# Mutations in a minibinder against a Burkholderiales CBS domain-containing protein

The target was a CBS domain-containing protein from Burkholderiales.

Target sequence: MPIMECCNIGVVCCDADASIPQVAELMRRHHVGDVVVVEYQDDKRIPVGIVTDRDIVMETVALQVDTEVFTAGDLMSAPVVSVQKDDGFIETLRLMRNNKIRRLPVVSADGALYGIVTADDIVRLLAMELSMMTSAIVEQPIREGRLRK

Starting minibinder sequence: SSERDRRTGEAAAIFLLHQLDVLAELLERAGDGPISNEALRAYNRARDSEARFGSLLSPEVLRRYDRVVSAYEAQ

Modelled complex:
């Protein structure tokens, strides 16, 4: 099952030159904890990093530095780890585990940003499929000897 | 203005020294073992910070940068 089926295509993103207060405002406005940092190539958005609310807290606010000095490019996790939109979600979960991350940009074959996927998105999809499988099993009578309760 | 540059240099020094402290600790903890993604992040932030703010940083901060970054790259 390709990851594009459970990813969110409404990705909150910014340029590397966005100030940390600007990144924080995007997080607040859109109710997200991560912002994808992009560069533009031929009208395509190419993901180059991710900034998290934890990064802002731990690397600037906690240090009591002027956040206006720093940009998304200064704080972002780079190089960015991403998945292709046609990749499977098991491979995606392995990448998340191995890199200790909960969100990945999803890209098209040309590297353009397609969406973002979270571990929660994948778990939610798997839980829904498990629920449908459980319903089929419960509703399917055992034909060769099941005793009726 | 030189006051803006002083404020920027102070913030940059605090940020860079923090990244170098994180990196040095992770290198010590790793010993001969594999380098973590956390160490790679601190290294990249330190390199980018020096590239962007280097002219505003004291020689003492830059010497520490060189020592810690060289230790990482030797791995």
């Amino acid at each position: 099952m390709p990851i594009m089926e459970c990813c969110n295509i409404g990705v909150v993103c910014c340029d590397a030159d966005a100030s940390i207060p600007q990144v924080a405002e995007l997080m607040r406005r859109h109710h997200v904890g991560d912002v994808v940092v992009v560069e533009y190539q031929d009208d395509k958005r190419i993901p180059v990093g991710i900034v998290t609310d934890r990064d802002i807290v731990m690397e600037t606010v906690a240090l009591q530095v002027d956040t206006e000095v720093f940009t998304a490019g200064d704080l972002m996790s780079a190089p960015v780890v991403s998945v292709q939109k046609d990749d499977g979600f098991i491979e995606t979960l392995r990448l998340m585990r191995n890199n200790k991350i909960r969100r990945l940009p999803v890209v098209s074959a040309d590297g353009a940003l397609y969406g973002i996927v979270t571990a929660d998105d994948i778990v939610r999809l798997l839980a829904m499929e498990l629920s449908m499988m459980t319903s089929a099993i419960v509703e399917q009578p055992i034909r060769e000897g099941r005793l009726r309760k | 203005s030189s006051e803006r540059d002083r404020r920027t240099g102070e913030a940059a020094a605090i940020f860079l020294l923090h990244q170098l402290d994180v990196l040095a600790e992770l290198l010590e903890r790793a010993g001969d073992g594999p380098i973590s993604n956390e160490a790679l992040r601190a290294y990249n932030r330190a390199r980018d910070s020096e590239a962007r703010f280097g002219s505003l940083l004291s020689p003492e901060v830059l010497r520490r940068y060189d020592r810690v970054v060289s230790a990482y790259e030797a791995q």

All structures and binding changes described here were computed predictions, not laboratory measurements.

(1) R41K and R52L, both in binder helix 2, were predicted to make binding much weaker. In the starting design, binder R41 lay against target S77, while R52 formed a salt bridge with target D74 and a hydrogen bond to the backbone of V69. Leucine can do neither, which may have mattered, but the variant could not be placed reliably on the target. The starting sequence remained the working design.

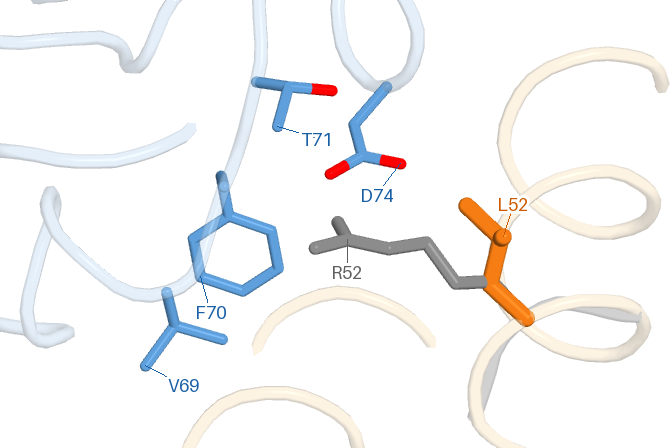
R52L overlaid on the earlier pose near target V69, F70, T71 and D74, with the old side chain gray, the new one orange and target residues blue. Throughout, dashed lines are the polar contacts of just the one model drawn; the discussion ignores those that don't recur across predictions.

(2) The N44D and R45Y design showed greatly reduced predicted binding and was dropped. Binder N44 had hydrogen-bonded to the backbone of target A78, and R45 had paired with the target's acidic D55 and E59. No dependable binding geometry emerged. Removing a positive charge and adding a negative one probably suited this acidic surface poorly.

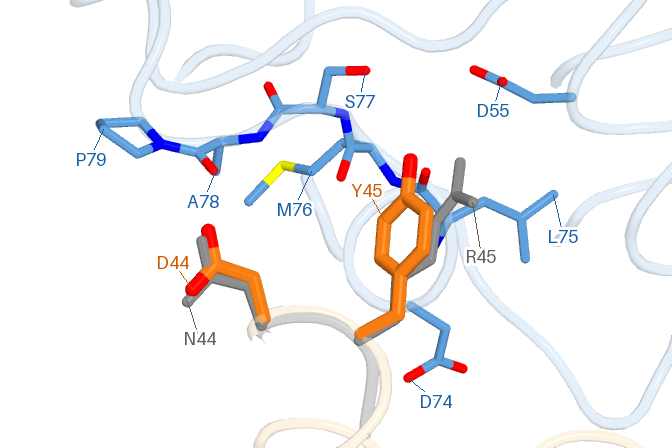
R45Y and N44D overlaid on the earlier pose, with target D55 and D74 through P79.

(3) With A11L and A12V in helix 1, modelled binding dropped sharply. Binder A11 had nestled against target V69 and F70, and A12 had only grazed F70. Larger side chains may have crowded this close approach, although the variant's position was too uncertain to show it. Neither mutation was kept.

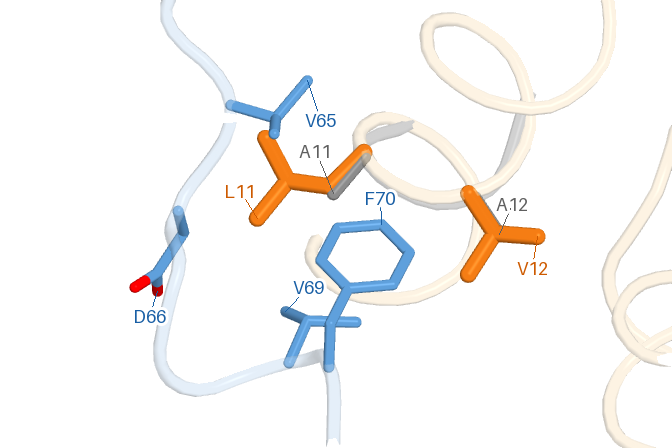
A11L and A12V overlaid on the earlier pose, with target V65, D66, V69 and F70.

(4) Relative to the working design, I14N and R41D made the predicted interaction far weaker, and both were discarded. Binder I14 had made a hydrophobic contact with target V65, and R41 had rested on target S77. The complex was poorly defined, so either the polar asparagine or the charge reversal near an acidic surface could have been responsible.

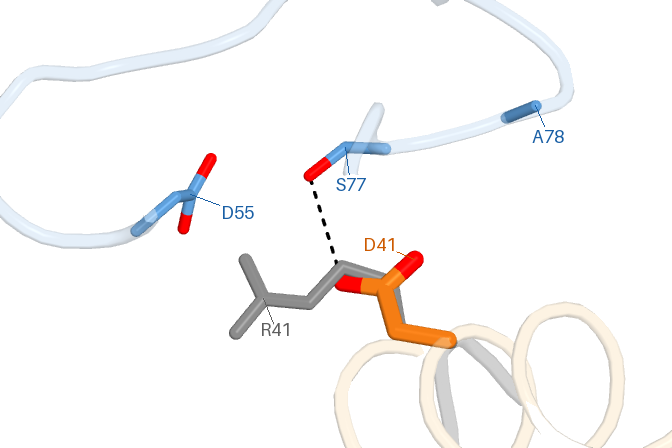
R41D with target D55, S77 and A78.

(5) For the A11Y and H18Y design, computed binding strength shrank substantially. Binder Y11 reached target L63, V65 and F70 but left V69, and position 18 exchanged its hydrogen bond with target E59 for one to the A78 backbone. The binder shifted, perhaps to accommodate the rings, separating its I14, Q19 and N37 from target V65, E59 and N99, respectively. New contacts, including a salt bridge from binder R41 to target E39, apparently did not compensate, and the design was set aside.

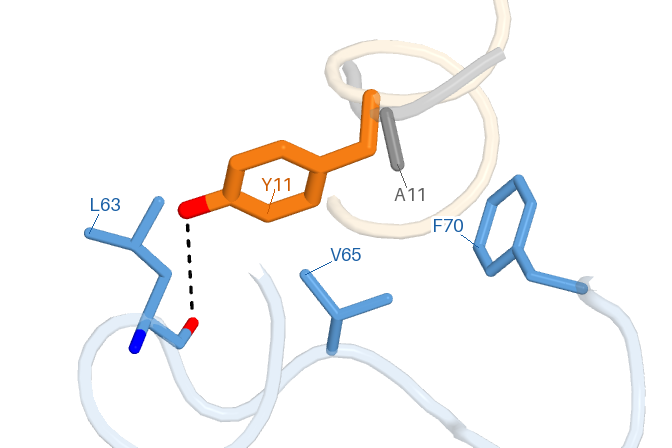
A11Y with target L63, V65 and F70, the old binder overlaid on the new pose.

(6) R45I and R52K were predicted to weaken binding severely and were not retained. The binder's arginines had combined salt bridges with hydrogen bonds to the target backbone at L75 and V69. Isoleucine has no charge, and lysine lacks arginine's broad hydrogen-bonding group, but without a trustworthy model of the complex the cause stayed uncertain.

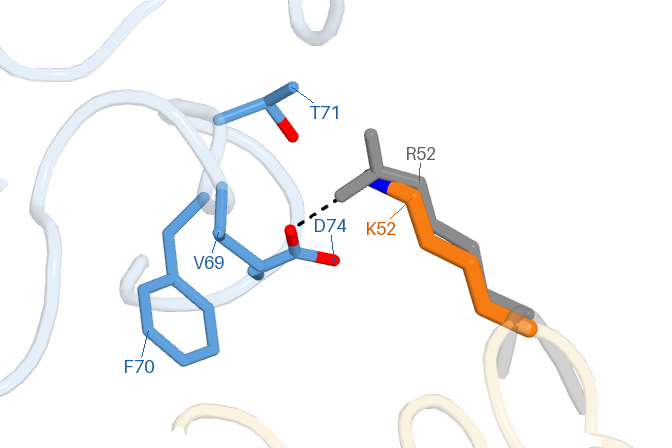
R52K with target V69, F70, T71 and D74.

(7) The N44V and R45L design showed much lower predicted binding and was rejected. It had no well-defined position on the target. Neither hydrophobic side chain could reproduce the earlier polar contacts with target A78, D55 and E59. Together with design 2, this suggested that at least one of binder N44 and R45 was important.

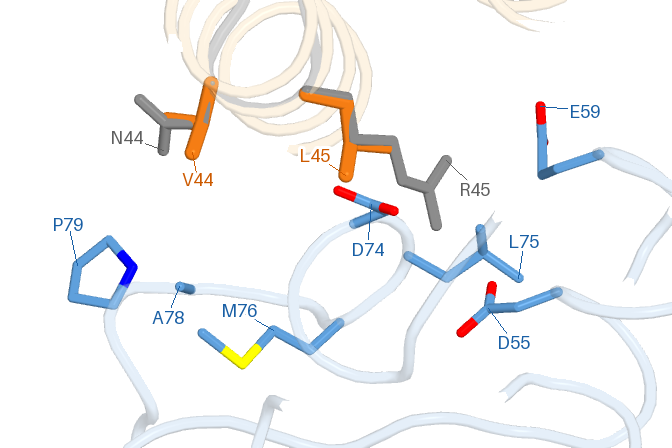
R45L and N44V overlaid on the earlier pose, with target residues including D55, E59, L75 and A78.

(8) Given N37E and R52A, expected binding fell steeply, leaving the working design unchanged. Binder N37 had hydrogen-bonded to target N99, and alanine at position 52 could not replace the arginine's salt bridge to target D74. Either change may have contributed, and no reliable arrangement of the chains was found.

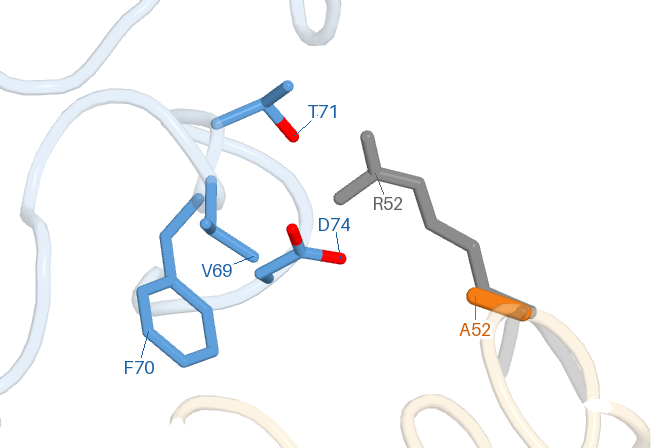
R52A with target V69, F70, T71 and D74.

(9) Compared with the working design, Q19L and F53L made the modelled interaction weaker and were not adopted. Binder Q19 had hydrogen-bonded to target E59, and F53 had covered target V69 and F70. The binder now sat elsewhere, with L19 against target L93 and L53 against target T134 and I137. Losing the amide or the aromatic ring may have made the original site less favorable.

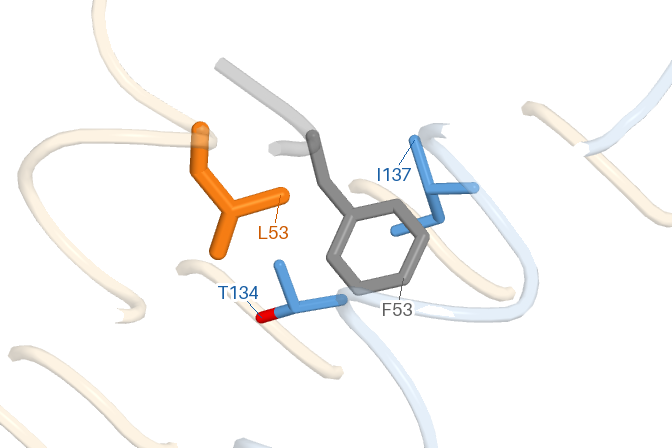
F53L with target T134 and I137, the old binder overlaid on the new pose.

(10) For the Q19N and E25R design, predicted binding strength declined. Binder N19 preserved the hydrogen bond to target E59, and position 25 had no persistent contact with the target before or after. The contacts did not explain the decline, and neither mutation was kept.

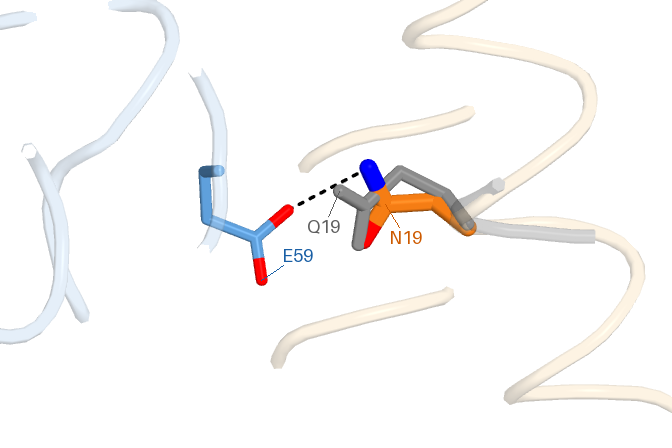
Q19N with target E59.

(11) F15V and R52N were predicted to make binding far weaker. Binder F15 had lain against target F70 and L75, whereas V15 met F70 and D74 in a different binding arrangement. Binder N52 made no lasting contact. A smaller hydrophobic surface and the missing salt bridge were both plausible causes, and the design was dropped.

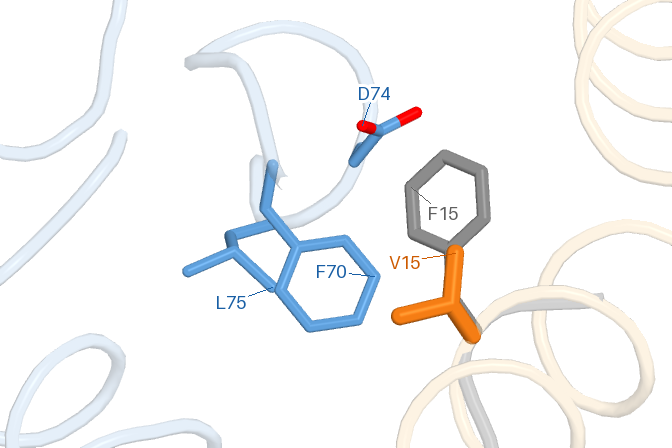
F15V with target F70, D74 and L75, the old binder overlaid on the new pose.

(12) The R4E and A11S design showed improved predicted binding. Binder S11 kept alanine's contacts with target V69 and F70, added one with V65 and hydrogen-bonded to the backbone of D66. Serine appeared small enough to fit while offering a hydroxyl to the target's loop. Binder position 4 made no consistent contact in either form, although an effect of its charge could not be excluded. This became the working design.

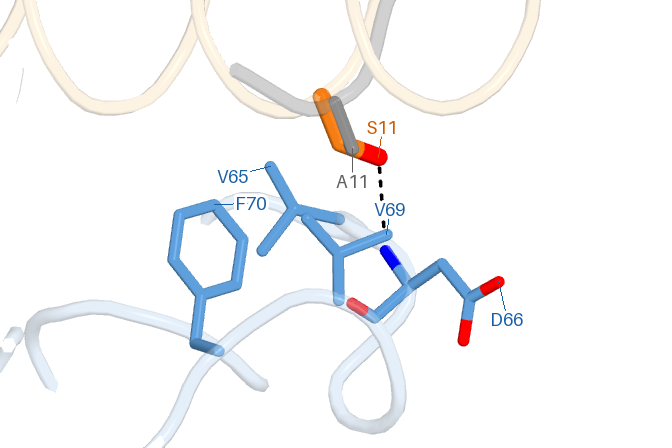
A11S with target V65, D66, V69 and F70.

(13) With N44L and R52Y added, computed binding dropped markedly. Binder L44 only brushed target A78 and P79, without asparagine's backbone hydrogen bond, and Y52 held none of arginine's contacts with target V69 and D74. The larger nonpolar surfaces seemed to offer little in exchange for these polar links, and both mutations were discarded.

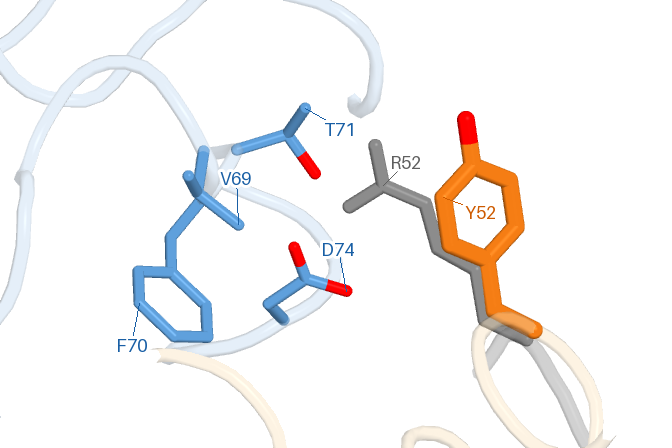
R52Y with target V69, F70, T71 and D74.

(14) Relative to the working design, I14F and N37D made the predicted interaction much weaker. Binder F14 still touched target V65 but gained no new partner, while D37 lost asparagine's hydrogen bond and packing with target N99. The effects of added bulk and added negative charge could not be separated, and neither mutation was carried forward.

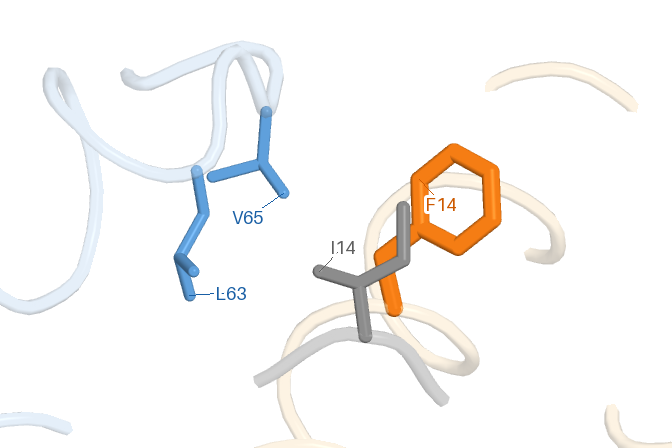
I14F with target L63 and V65.

(15) For the S11H and R52M design, modelled binding strength fell greatly. Binder H11 retained serine's contacts, including the hydrogen bond to the target D66 backbone, whereas M52 scarcely reached target D74 and no longer bonded to V69. This pointed toward position 52, without ruling out a cost from the larger histidine. The working design was retained.

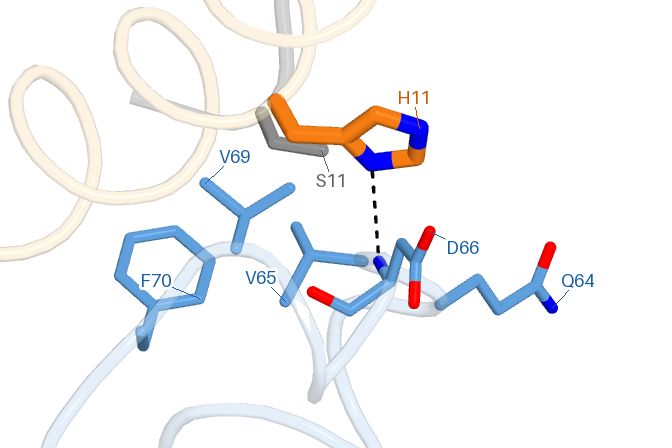
S11H with target Q64, V65, D66, V69 and F70.

(16) R41I and D48R, in helix 2, were predicted to strengthen binding. Binder I41 lay against target S77 as arginine had. Binder D48 had hardly reached target G73, but R48 hydrogen-bonded to the backbones of G73 and M76 and leaned on M76. Binder L40, R45 and F53 also gained packing against target P79, L75 and D74, respectively, while N37 lost its hydrogen bond to target N99. A long, positive hydrogen-bond donor probably suited this acidic region better than aspartate, although I41 may also have helped. This became the working design.

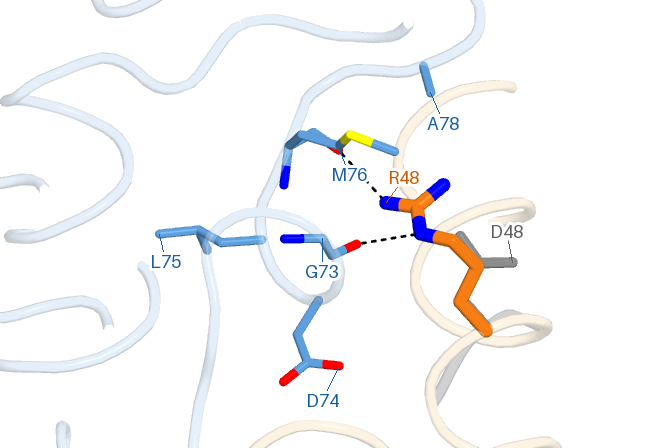
D48R with target G73, D74, L75, M76 and A78.

(17) The Q19N and R52Q design showed essentially unchanged predicted binding and was not adopted. Binder N19 kept the hydrogen bond to target E59, but Q52 only skimmed target D74. Binder T8, I14 and F15 gained contacts with target V69, L63 and E59, respectively, while R45 lost its packing against target L75 and R48 its hydrogen bond to target M76. The R52 salt bridge was therefore dispensable here, possibly because R48 now supplied positive charge nearby or the new packing compensated.

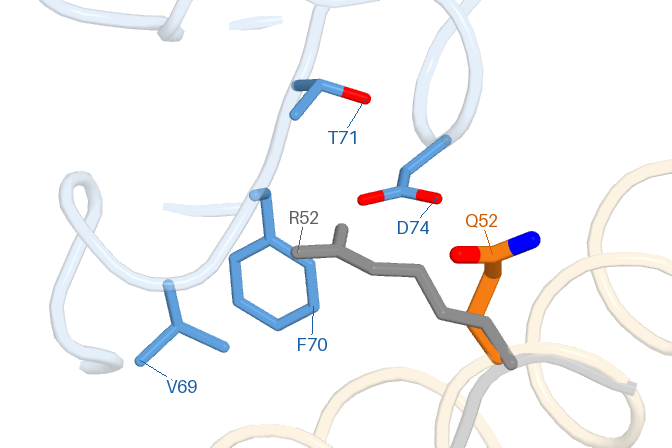
R52Q with target V69, F70, T71 and D74.

(18) Given N37S and N44L, expected binding dropped heavily, and both were rejected. The variant could not be positioned with any certainty. Binder N37 had been only marginally in contact with target N99, so losing the hydrogen bond from binder N44 to the target A78 backbone was the likelier cause.

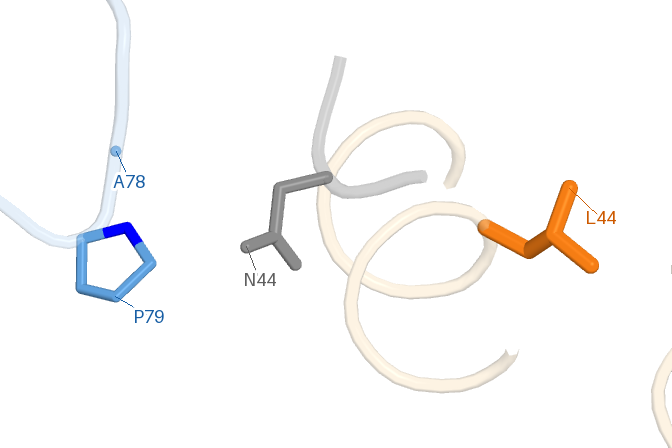
N44L overlaid on the earlier pose, with target A78 and P79.

Design 16, carrying R4E, A11S, R41I and D48R, was the best overall. It was predicted to bind far better than the starting design, and its interface was modelled with confidence.

Final sequence: SSEEDRRTGESAAIFLLHQLDVLAELLERAGDGPISNEALIAYNRARRSEARFGSLLSPEVLRRYDRVVSAYEAQ

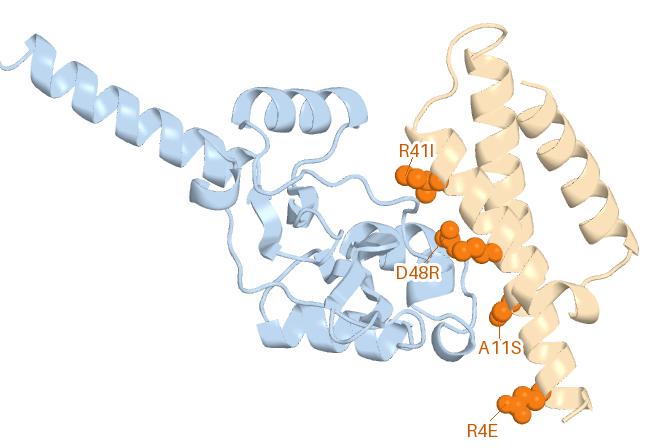
The final complex, with the target pale blue, the binder pale orange and side chains that differ from the start as orange spheres.

The predictions favored a binder that covered the target's hydrophobic patch and offered hydrogen-bond donors to its acidic residues and exposed backbone. On helix 1, this meant a small serine at position 11 beside the target D66 backbone, hydrophobic I14 and F15 against target V65, F70 and L75, and polar H18 and Q19 facing target E59. On helix 2, they favored N44 for the target A78 backbone, R45 for D55 and E59, and R48 for the G73 and M76 backbones. Binder L40, I41 and F53 supplied packing against target P79, S77 and the V69 and F70 pair, respectively. Binder R52 paired with target D74, and its replacement was tolerated only as glutamine, in a design that also contained R48 and N19.

The predictions disfavored designs that replaced N44 or R45, put acidic residues at binder position 37 or 41, or shrank F15 or F53. Designs with a bulky residue at position 11 also fared poorly. Because every design changed a pair of residues, these preferences for individual positions remained inferences.